The target is a type II toxin-antitoxin system RelE/ParE family toxin from Caulobacteraceae.

Target sequence: MAGEIRVRIVKWTTPAQQSAERFLDLLLGLNSLAAKRASEEIQAATRRLVYMPTPGRASQRWPGARELSLVRWKKLIVFKILPDRISVIAFLDARQDLDVIDLSEV

Starting nanobody, numbered sequentially along its chain: QVQLQESGGGLVQPGGSLRLSCAASGSISSIDGMGWYRQAPGKQRELVAAIFNSGSTDYADSVKGRFTISRDNAKNTVYLQMNSLKPEDTAVYYCTAADLMFLERYWGQGTQVTVSS

This is the structural model for those sequences.
Amino acid sequence: MAGEIRVRIVKWTTPAQQSAERFLDLLLGLNSLAAKRASEEIQAATRRLVYMPTPGRASQRWPGARELSLVRWKKLIVFKILPDRISVIAFLDARQDLDVIDLSEV
Amino acid sequence: QVQLQESGGGLVQPGGSLRLSCAASGSISSIDGMGWYRQAPGKQRELVAAIFNSGSTDYADSVKGRFTISRDNAKNTVYLQMNSLKPEDTAVYYCTAADLMFLERYWGQGTQVTVSS
């Protein structure tokens, strides 16, 4: 246990990946430097998911899930730690009414 | 639902100036930025200038120093001041707006700018 490095594969669900791609595409059409920074911060967040033992925080809203905030972009990465992978199940805007979003079956 | 109404296009001689306007209406409270794209015949639509809600701007290299984007928040209107116009600036200019919360993009109808002797 101590001293072992576990590397988990990160998989994005299709809806989560599409939301992140749409966000980056729209941002690119407004400010190219901002889009580059946002892309780099999403990639950095993905690396934290791979290498940290308990990344993010436990979700109060979606039991069994964890959350990682990208505060600069007002975005929330919602993910599950599974035996074989980390599954990113949503890429959401923190300004939304998050209480109406149902992730229980993902 | 966002509607964008463009105005200010036309015919101008090289070295001349034009000012484009784009008024936004509808559900505009969630718009994160507005800008201008252009499309010349046979070319892809390209970014000309954009202004983010923070006031941050972005310009295509080909227009830097000649074009200025600005915003009047009271009128929900963005402007593109185009100075020192060149024949290469001839295109249909489209106003655009982006909503990063709901992931939507809106387009105006386009206005023709023609720079010719």
């Amino acid at each position: 246990m101590a001293g072992e490095i576990r590397v988990r594969i990160v998989k994005w669900t299709t809806p989560a990946q599409q939301s992140a791609e749409r966000f980056l595409d729209l941002l690119l059409g407004l400010n190219s430097l901002a889009a580059k920074r946002a892309s780099e911060e999403i990639q950095a967040a993905t690396r934290r998911l791979v290498y940290m033992p308990t990344p993010g925080r436990a979700s109060q809203r979606w039991p069994g899930a964890r959350e990682l905030s990208l505060v600069r972009w007002k975005k929330l990465i919602v993910f599950k730690i599974l035996p074989d992978r980390i599954s990113v199940i949503a890429f959401l805007d923190a300004r939304q009414d998050l209480d109406v979003i149902d992730l229980s079956e993902v | 639902q966002v509607q964008l109404q463009e105005s200010g296009g036309g015919l101008v001689q090289p070295g001349g100036s034009l000012r484009l306007s784009c008024a936004a209406s509808g559900s505009i409270s969630s718009i994160d930025g507005m800008g201008w794209y252009r499309q010349a015949p046979g070319k892809q639509r390209e970014l000309v200038a954009a202004i983010f809600n923070s006031g941050s701007t972005d310009y295509a290299d080909s227009v830097k120093g000649r074009f200025t984007i600005s915003r009047d928040n009271a009128k929900n209107t963005v402007y593109l001041q185009m100075n020192s116009l060149k024949p290469e600036d001839t295109a249909v200019y489209y106003c655009t707006a982006a909503d990063l919360m709901f992931l939507e993009r809106y387009w105006g109808q386009g206005t023709q700018v023609t720079v010719s002797s």

All structures and binding outcomes here are computed predictions, not laboratory measurements.

Problem: What happens when the binder's CDR1 takes the mutation glycine 33 to tyrosine?

Solution: The result is a large predicted loss against the starting design, which remains the running best. Gly33 only grazes the target's Leu30, and the tyrosine variant has no reliably modelled placement. There may be too little room here for an aromatic ring.

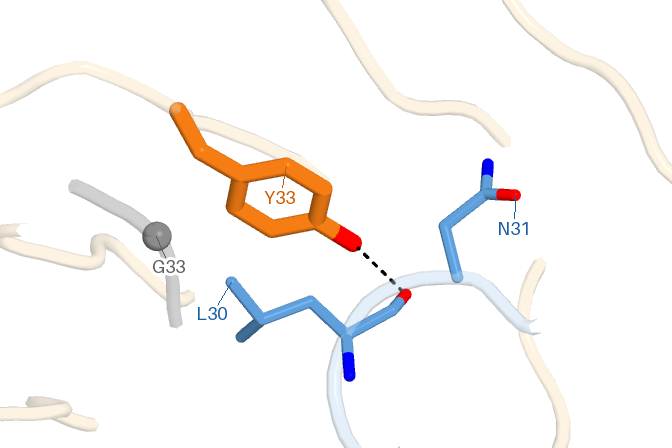
Glycine 33 to tyrosine near the target's Leu30 and Asn31, with the old residue gray, the new one orange and target residues blue. The close-ups each come from a single predicted structure, whose polar contacts are dashed; a bond that most other predictions lack is treated as absent in the text.

Problem: How does the binder fare with alanine 98 to leucine, in CDR3?

Solution: Predicted binding falls sharply, and the mutation is dropped. Ala98 rests against Leu30 on a target helix, whereas Leu98 leaves the complex without a dependable structure. Leucine suits a nonpolar neighbor chemically, so its extra bulk is the likelier difficulty.

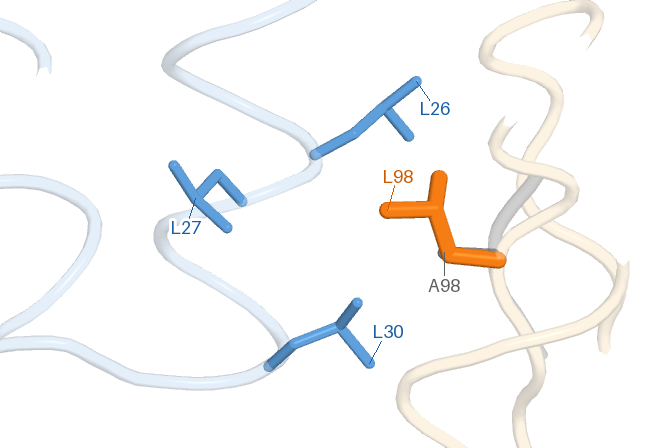
Alanine 98 to leucine, overlaid on the earlier pose, with the target's Leu26, Leu27 and Leu30.

Problem: What does glycine 33 to methionine do to the binder?

Solution: It brings a large predicted loss and is set aside. Glycine's faint contact with the target's Leu30 gives way to an uncertain pose. A flexible chain does as poorly as a ring, suggesting that this position needs glycine's small size or backbone freedom.

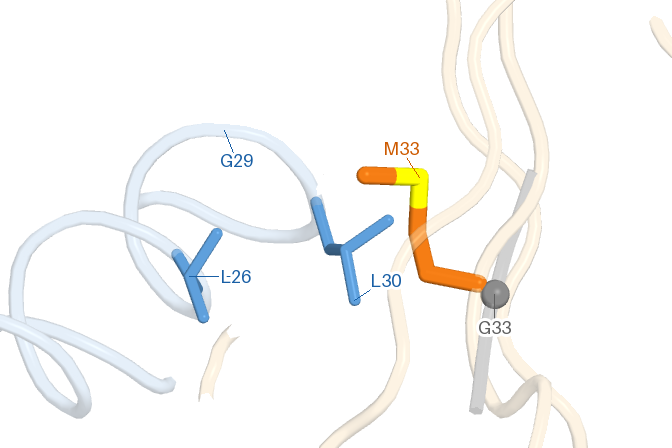
Glycine 33 to methionine, overlaid on the earlier pose, with the target's Leu26, Gly29 and Leu30.

Problem: What follows from aspartate 32 to phenylalanine in the binder's CDR1?

Solution: A large predicted loss follows, so Asp32 stays. The aspartate forms a salt bridge with Arg95 in a target loop, while the variant cannot be placed with confidence. Phenylalanine removes the charge and adds bulk, and either could matter.

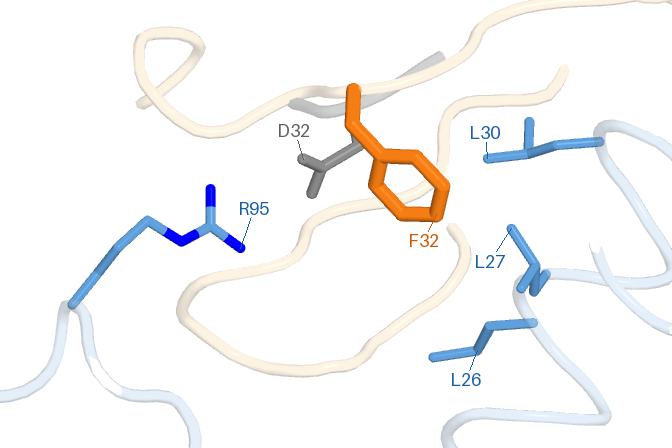
Aspartate 32 to phenylalanine, overlaid on the earlier pose, with the target's Leu26, Leu27, Leu30 and Arg95.

Problem: How does aspartate 58 to leucine, in the binder's CDR2, compare with the running best?

Solution: This trial ends in a large predicted loss and is discarded. Asp58 lies against the target's Asn31 and hydrogen bonds to both the backbone and side chain of Ser32. Leucine's side chain cannot make those bonds, which may be why no trustworthy pose emerges.

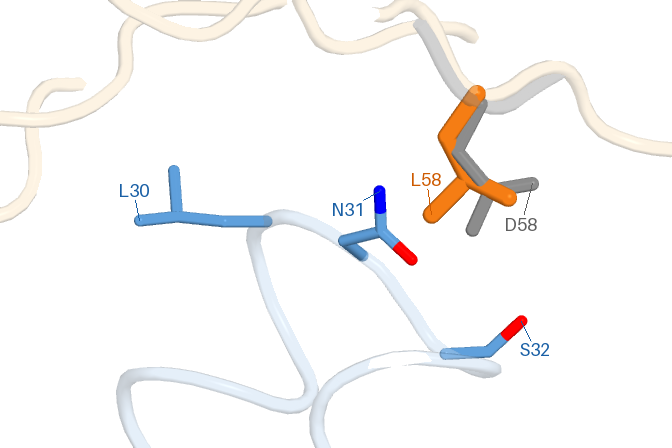
Aspartate 58 to leucine, overlaid on the earlier pose, with the target's Leu30, Asn31 and Ser32.

Problem: What if the binder takes both serine 56 to alanine in CDR2 and aspartate 99 to serine in CDR3?

Solution: The pair gives a large predicted loss, and neither is kept. Ser56 just brushes the target's Asn31, as Asp99 does its Leu26, and the variant's placement is unresolved. Such light contacts do not explain the outcome, and neither mutation can be singled out.

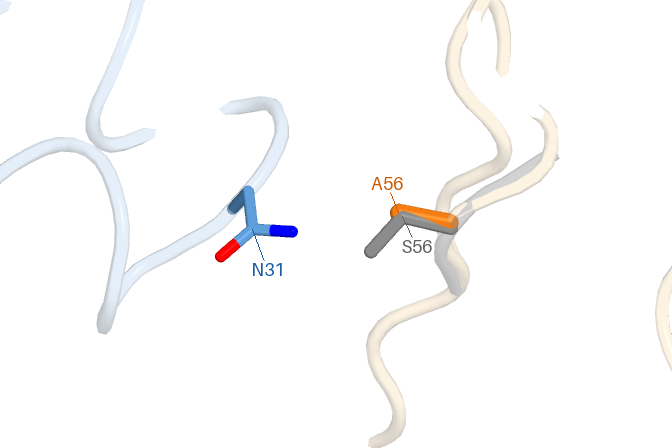
Serine 56 to alanine, overlaid on the earlier pose, with the target's Asn31.

Problem: What is the effect of aspartate 58 to glutamate in the binder?

Solution: Predicted binding is essentially unchanged, and the running best keeps Asp58. Glutamate preserves the contact with the target's Asn31 and both hydrogen bonds to Ser32, and also leans against that serine. The site seems to accept a longer side chain that still ends in a carboxylate.

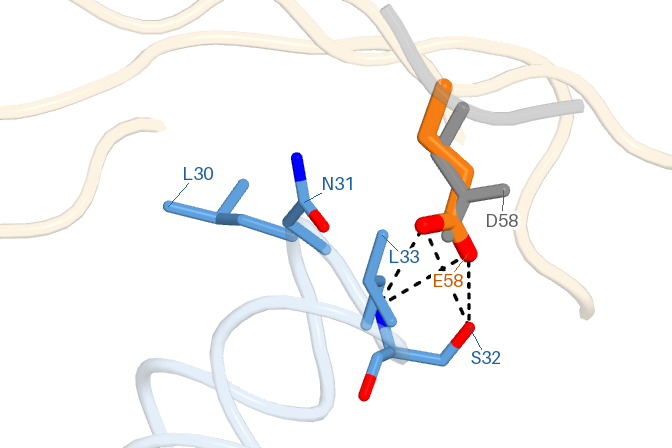
Aspartate 58 to glutamate, with the target's Leu30, Asn31, Ser32 and Leu33.

Problem: How does the binder respond to aspartate 58 to lysine together with leucine 103 to phenylalanine in CDR3?

Solution: The predicted loss is large, and both mutations are left behind. Leu103 nestles against Ser19, Arg22, Phe23 and Leu26 on a target helix, with a backbone hydrogen bond to Arg22. The variant has no credible pose. A ring could crowd that site, or lysine could undo the binder's hydrogen bonds to the target's Ser32; this trial cannot tell which.

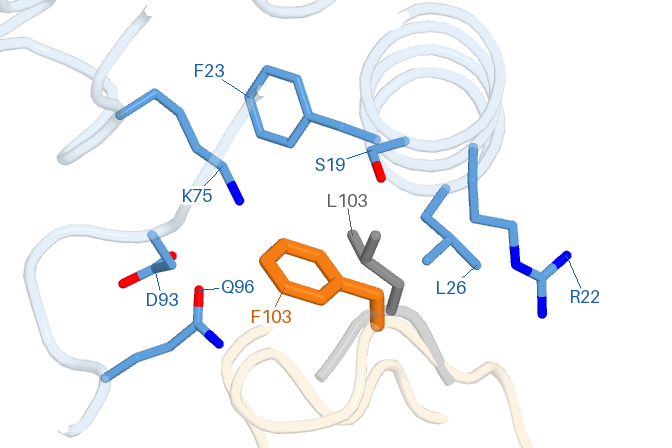
Leucine 103 to phenylalanine, overlaid on the earlier pose, with the target's Ser19, Arg22, Phe23, Leu26, Lys75, Asp93 and Gln96.

Problem: What comes of aspartate 32 to alanine combined with leucine 100 to methionine in the binder's CDR3?

Solution: Together they yield a predicted gain and become the running best. Ala32 gives up the salt bridge to the target's Arg95 and only skims Leu30. Met100 retains leucine's contacts with the target's Phe23, Leu26 and Leu27 and its backbone hydrogen bond to Lys75, and now reaches Leu30 too. A flexible nonpolar chain may fit this patch well, but the gain belongs to the pair.

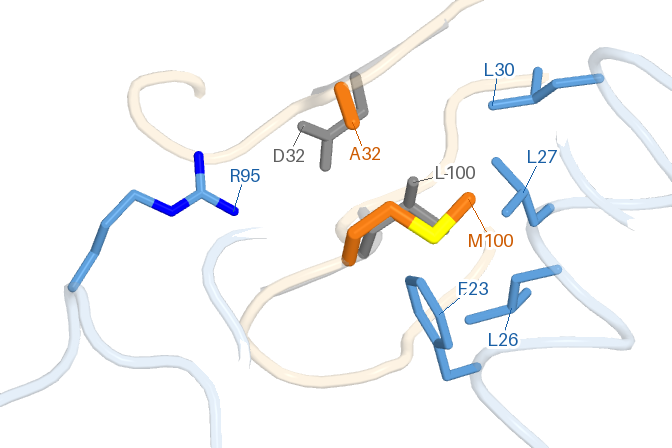
Leucine 100 to methionine and aspartate 32 to alanine, with the target's Phe23, Leu26, Leu27, Leu30 and Arg95.

Problem: Where does phenylalanine 52 to leucine, in CDR2, leave the binder?

Solution: It produces a predicted gain and is carried forward. Phe52 sits against the target's Leu27 and Leu30, and Leu52 keeps both contacts while adding Asn31. The smaller, branched side chain perhaps fits more closely. The gain comes even though the binder's Asp58 loses its hydrogen bond to the Ser32 side chain and Met100 no longer meets Leu30.

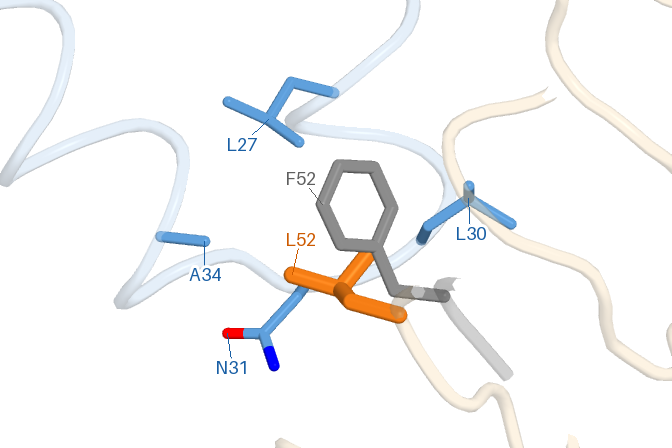
Phenylalanine 52 to leucine, with the target's Leu27, Leu30, Asn31 and Ala34.

Problem: What happens to the binder with aspartate 58 to serine plus leucine 103 to proline?

Solution: A large predicted loss rules the pair out, and no reliable complex is modelled. Serine may be too short to replace Asp58's bond to the target's Ser32 backbone. Proline constrains the loop and lacks a backbone NH, which could disturb Leu103's fit around the target's Arg22. Either or both may be responsible.

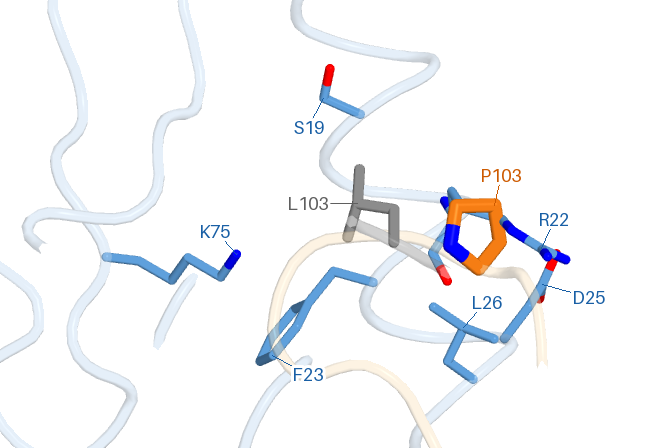
Leucine 103 to proline, overlaid on the earlier pose, with the target's Ser19, Arg22, Phe23, Asp25, Leu26 and Lys75.

Problem: How do aspartate 58 to asparagine and methionine 101 to lysine, in the binder's CDR3, perform together?

Solution: They show a large predicted loss and are not retained. Asn58 still touches the target's Asn31, but its hydrogen bond goes to the backbone of Leu30 instead of Ser32. Lys101 contacts the target's Asp93, Arg95 and Gln96, just as methionine does. The shifted bond or a positive charge beside Arg95 could be costly, though the two are not separated.

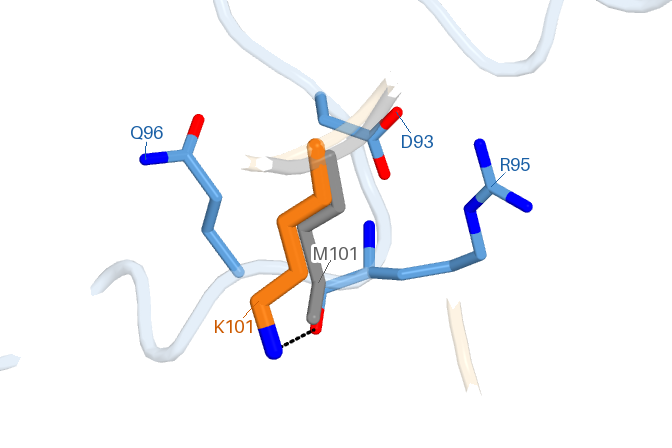
Methionine 101 to lysine, with the target's Asp93, Arg95 and Gln96.

Problem: What does alanine 32 to aspartate do in the binder's CDR1?

Solution: This reversal earns a predicted gain and joins Leu52 and Met100 in the running best. Ala32 has no lasting target contact in the preceding design, while aspartate restores the salt bridge to the target's Arg95. Since the mutation is made alone, it supports the value of that charge pair, at least alongside Leu52 and Met100.

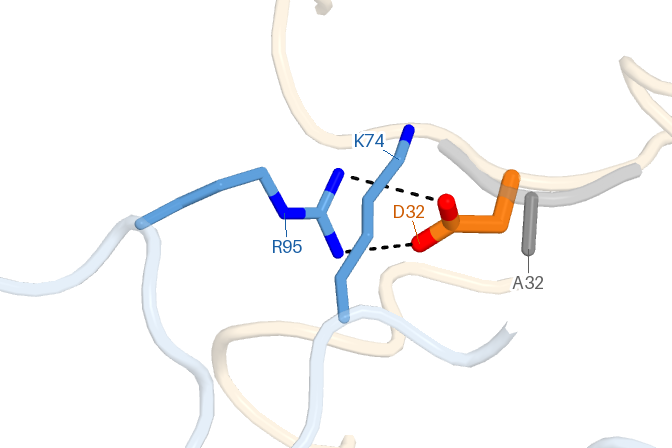
Alanine 32 to aspartate, with the target's Lys74 and Arg95.

Problem: What is the outcome of serine 54 to aspartate in the binder's CDR2?

Solution: The prediction holds level, and Ser54 stays. Neither residue makes a persistent contact with the target, so the added charge presumably finds no partner.

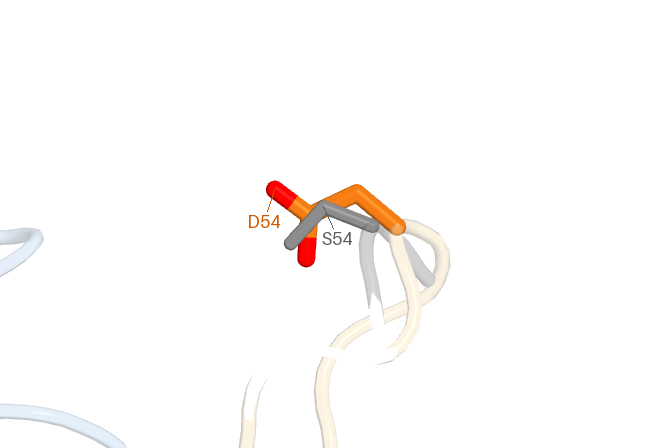
Serine 54 to aspartate, with no target residue near enough to draw.

Problem: How does the binder do with isoleucine 28 to threonine, in CDR1?

Solution: There is no appreciable predicted change, so Ile28 is retained. Neither side chain steadily touches the target, which probably explains why a more polar residue makes so little difference.

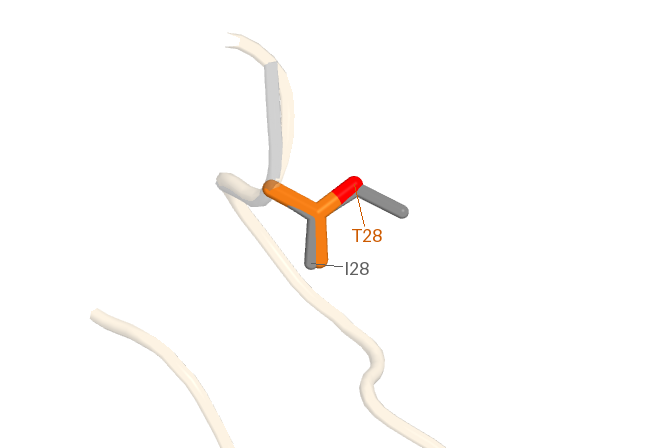
Isoleucine 28 to threonine, with no target residue near enough to draw.

Problem: What results from methionine 100 to glutamate in the binder?

Solution: The mutation causes a large predicted loss, and Met100 stays. Glu100 keeps the contact with the target's Phe23 and the backbone hydrogen bond to Lys75, but loses Leu26 and Leu27. A new contact between the binder's Ala98 and Leu26 does not make up for it. A carboxylate probably sits poorly against this hydrophobic surface.

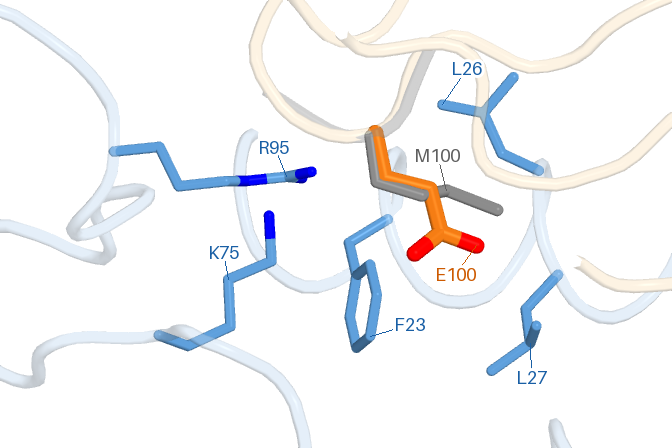
Methionine 100 to glutamate, with the target's Phe23, Leu26, Leu27, Lys75 and Arg95.

The best design overall carries phenylalanine 52 to leucine and leucine 100 to methionine. It shows a large predicted gain over the start, with a confidently modelled interface.

Final sequence: QVQLQESGGGLVQPGGSLRLSCAASGSISSIDGMGWYRQAPGKQRELVAAILNSGSTDYADSVKGRFTISRDNAKNTVYLQMNSLKPEDTAVYYCTAADMMFLERYWGQGTQVTVSS

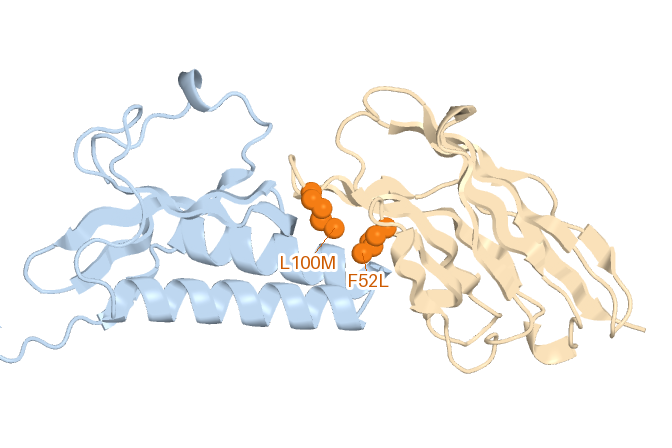
The final complex, with the target pale blue, the binder pale orange and side chains that differ from the start as orange spheres.

The predictions favor nonpolar side chains over the target's helical patch of Phe23, Leu26, Leu27 and Leu30. The binder covers it with Ala50, Leu52, Met100 and Leu103. Leucine is preferred to phenylalanine at 52, and methionine to glutamate at 100, though methionine's advantage over leucine is never tested alone.

Around that patch, the models favor polar partners: the binder's Asp32 for the target's Arg95, and an acidic residue at binder position 58 for the Ser32 backbone. The binder's Met101 lies against the target's Asp93, Arg95 and Gln96. Further hydrogen bonds link the backbones of binder residues 100 and 103 to Lys75 and Arg22, and the binder's framework Tyr37 and CDR3 Arg105 to the target's backbone at Gly29 and Leu26.

In the binder, the predictions argue against bulk at Gly33 and Ala98, phenylalanine at 32, leucine at 58 and a negative charge at 100. Phenylalanine or proline at 103 and lysine at 101 are suspect but appear only in pairs, while the mutations tried at 28 and 54 offer no predicted benefit.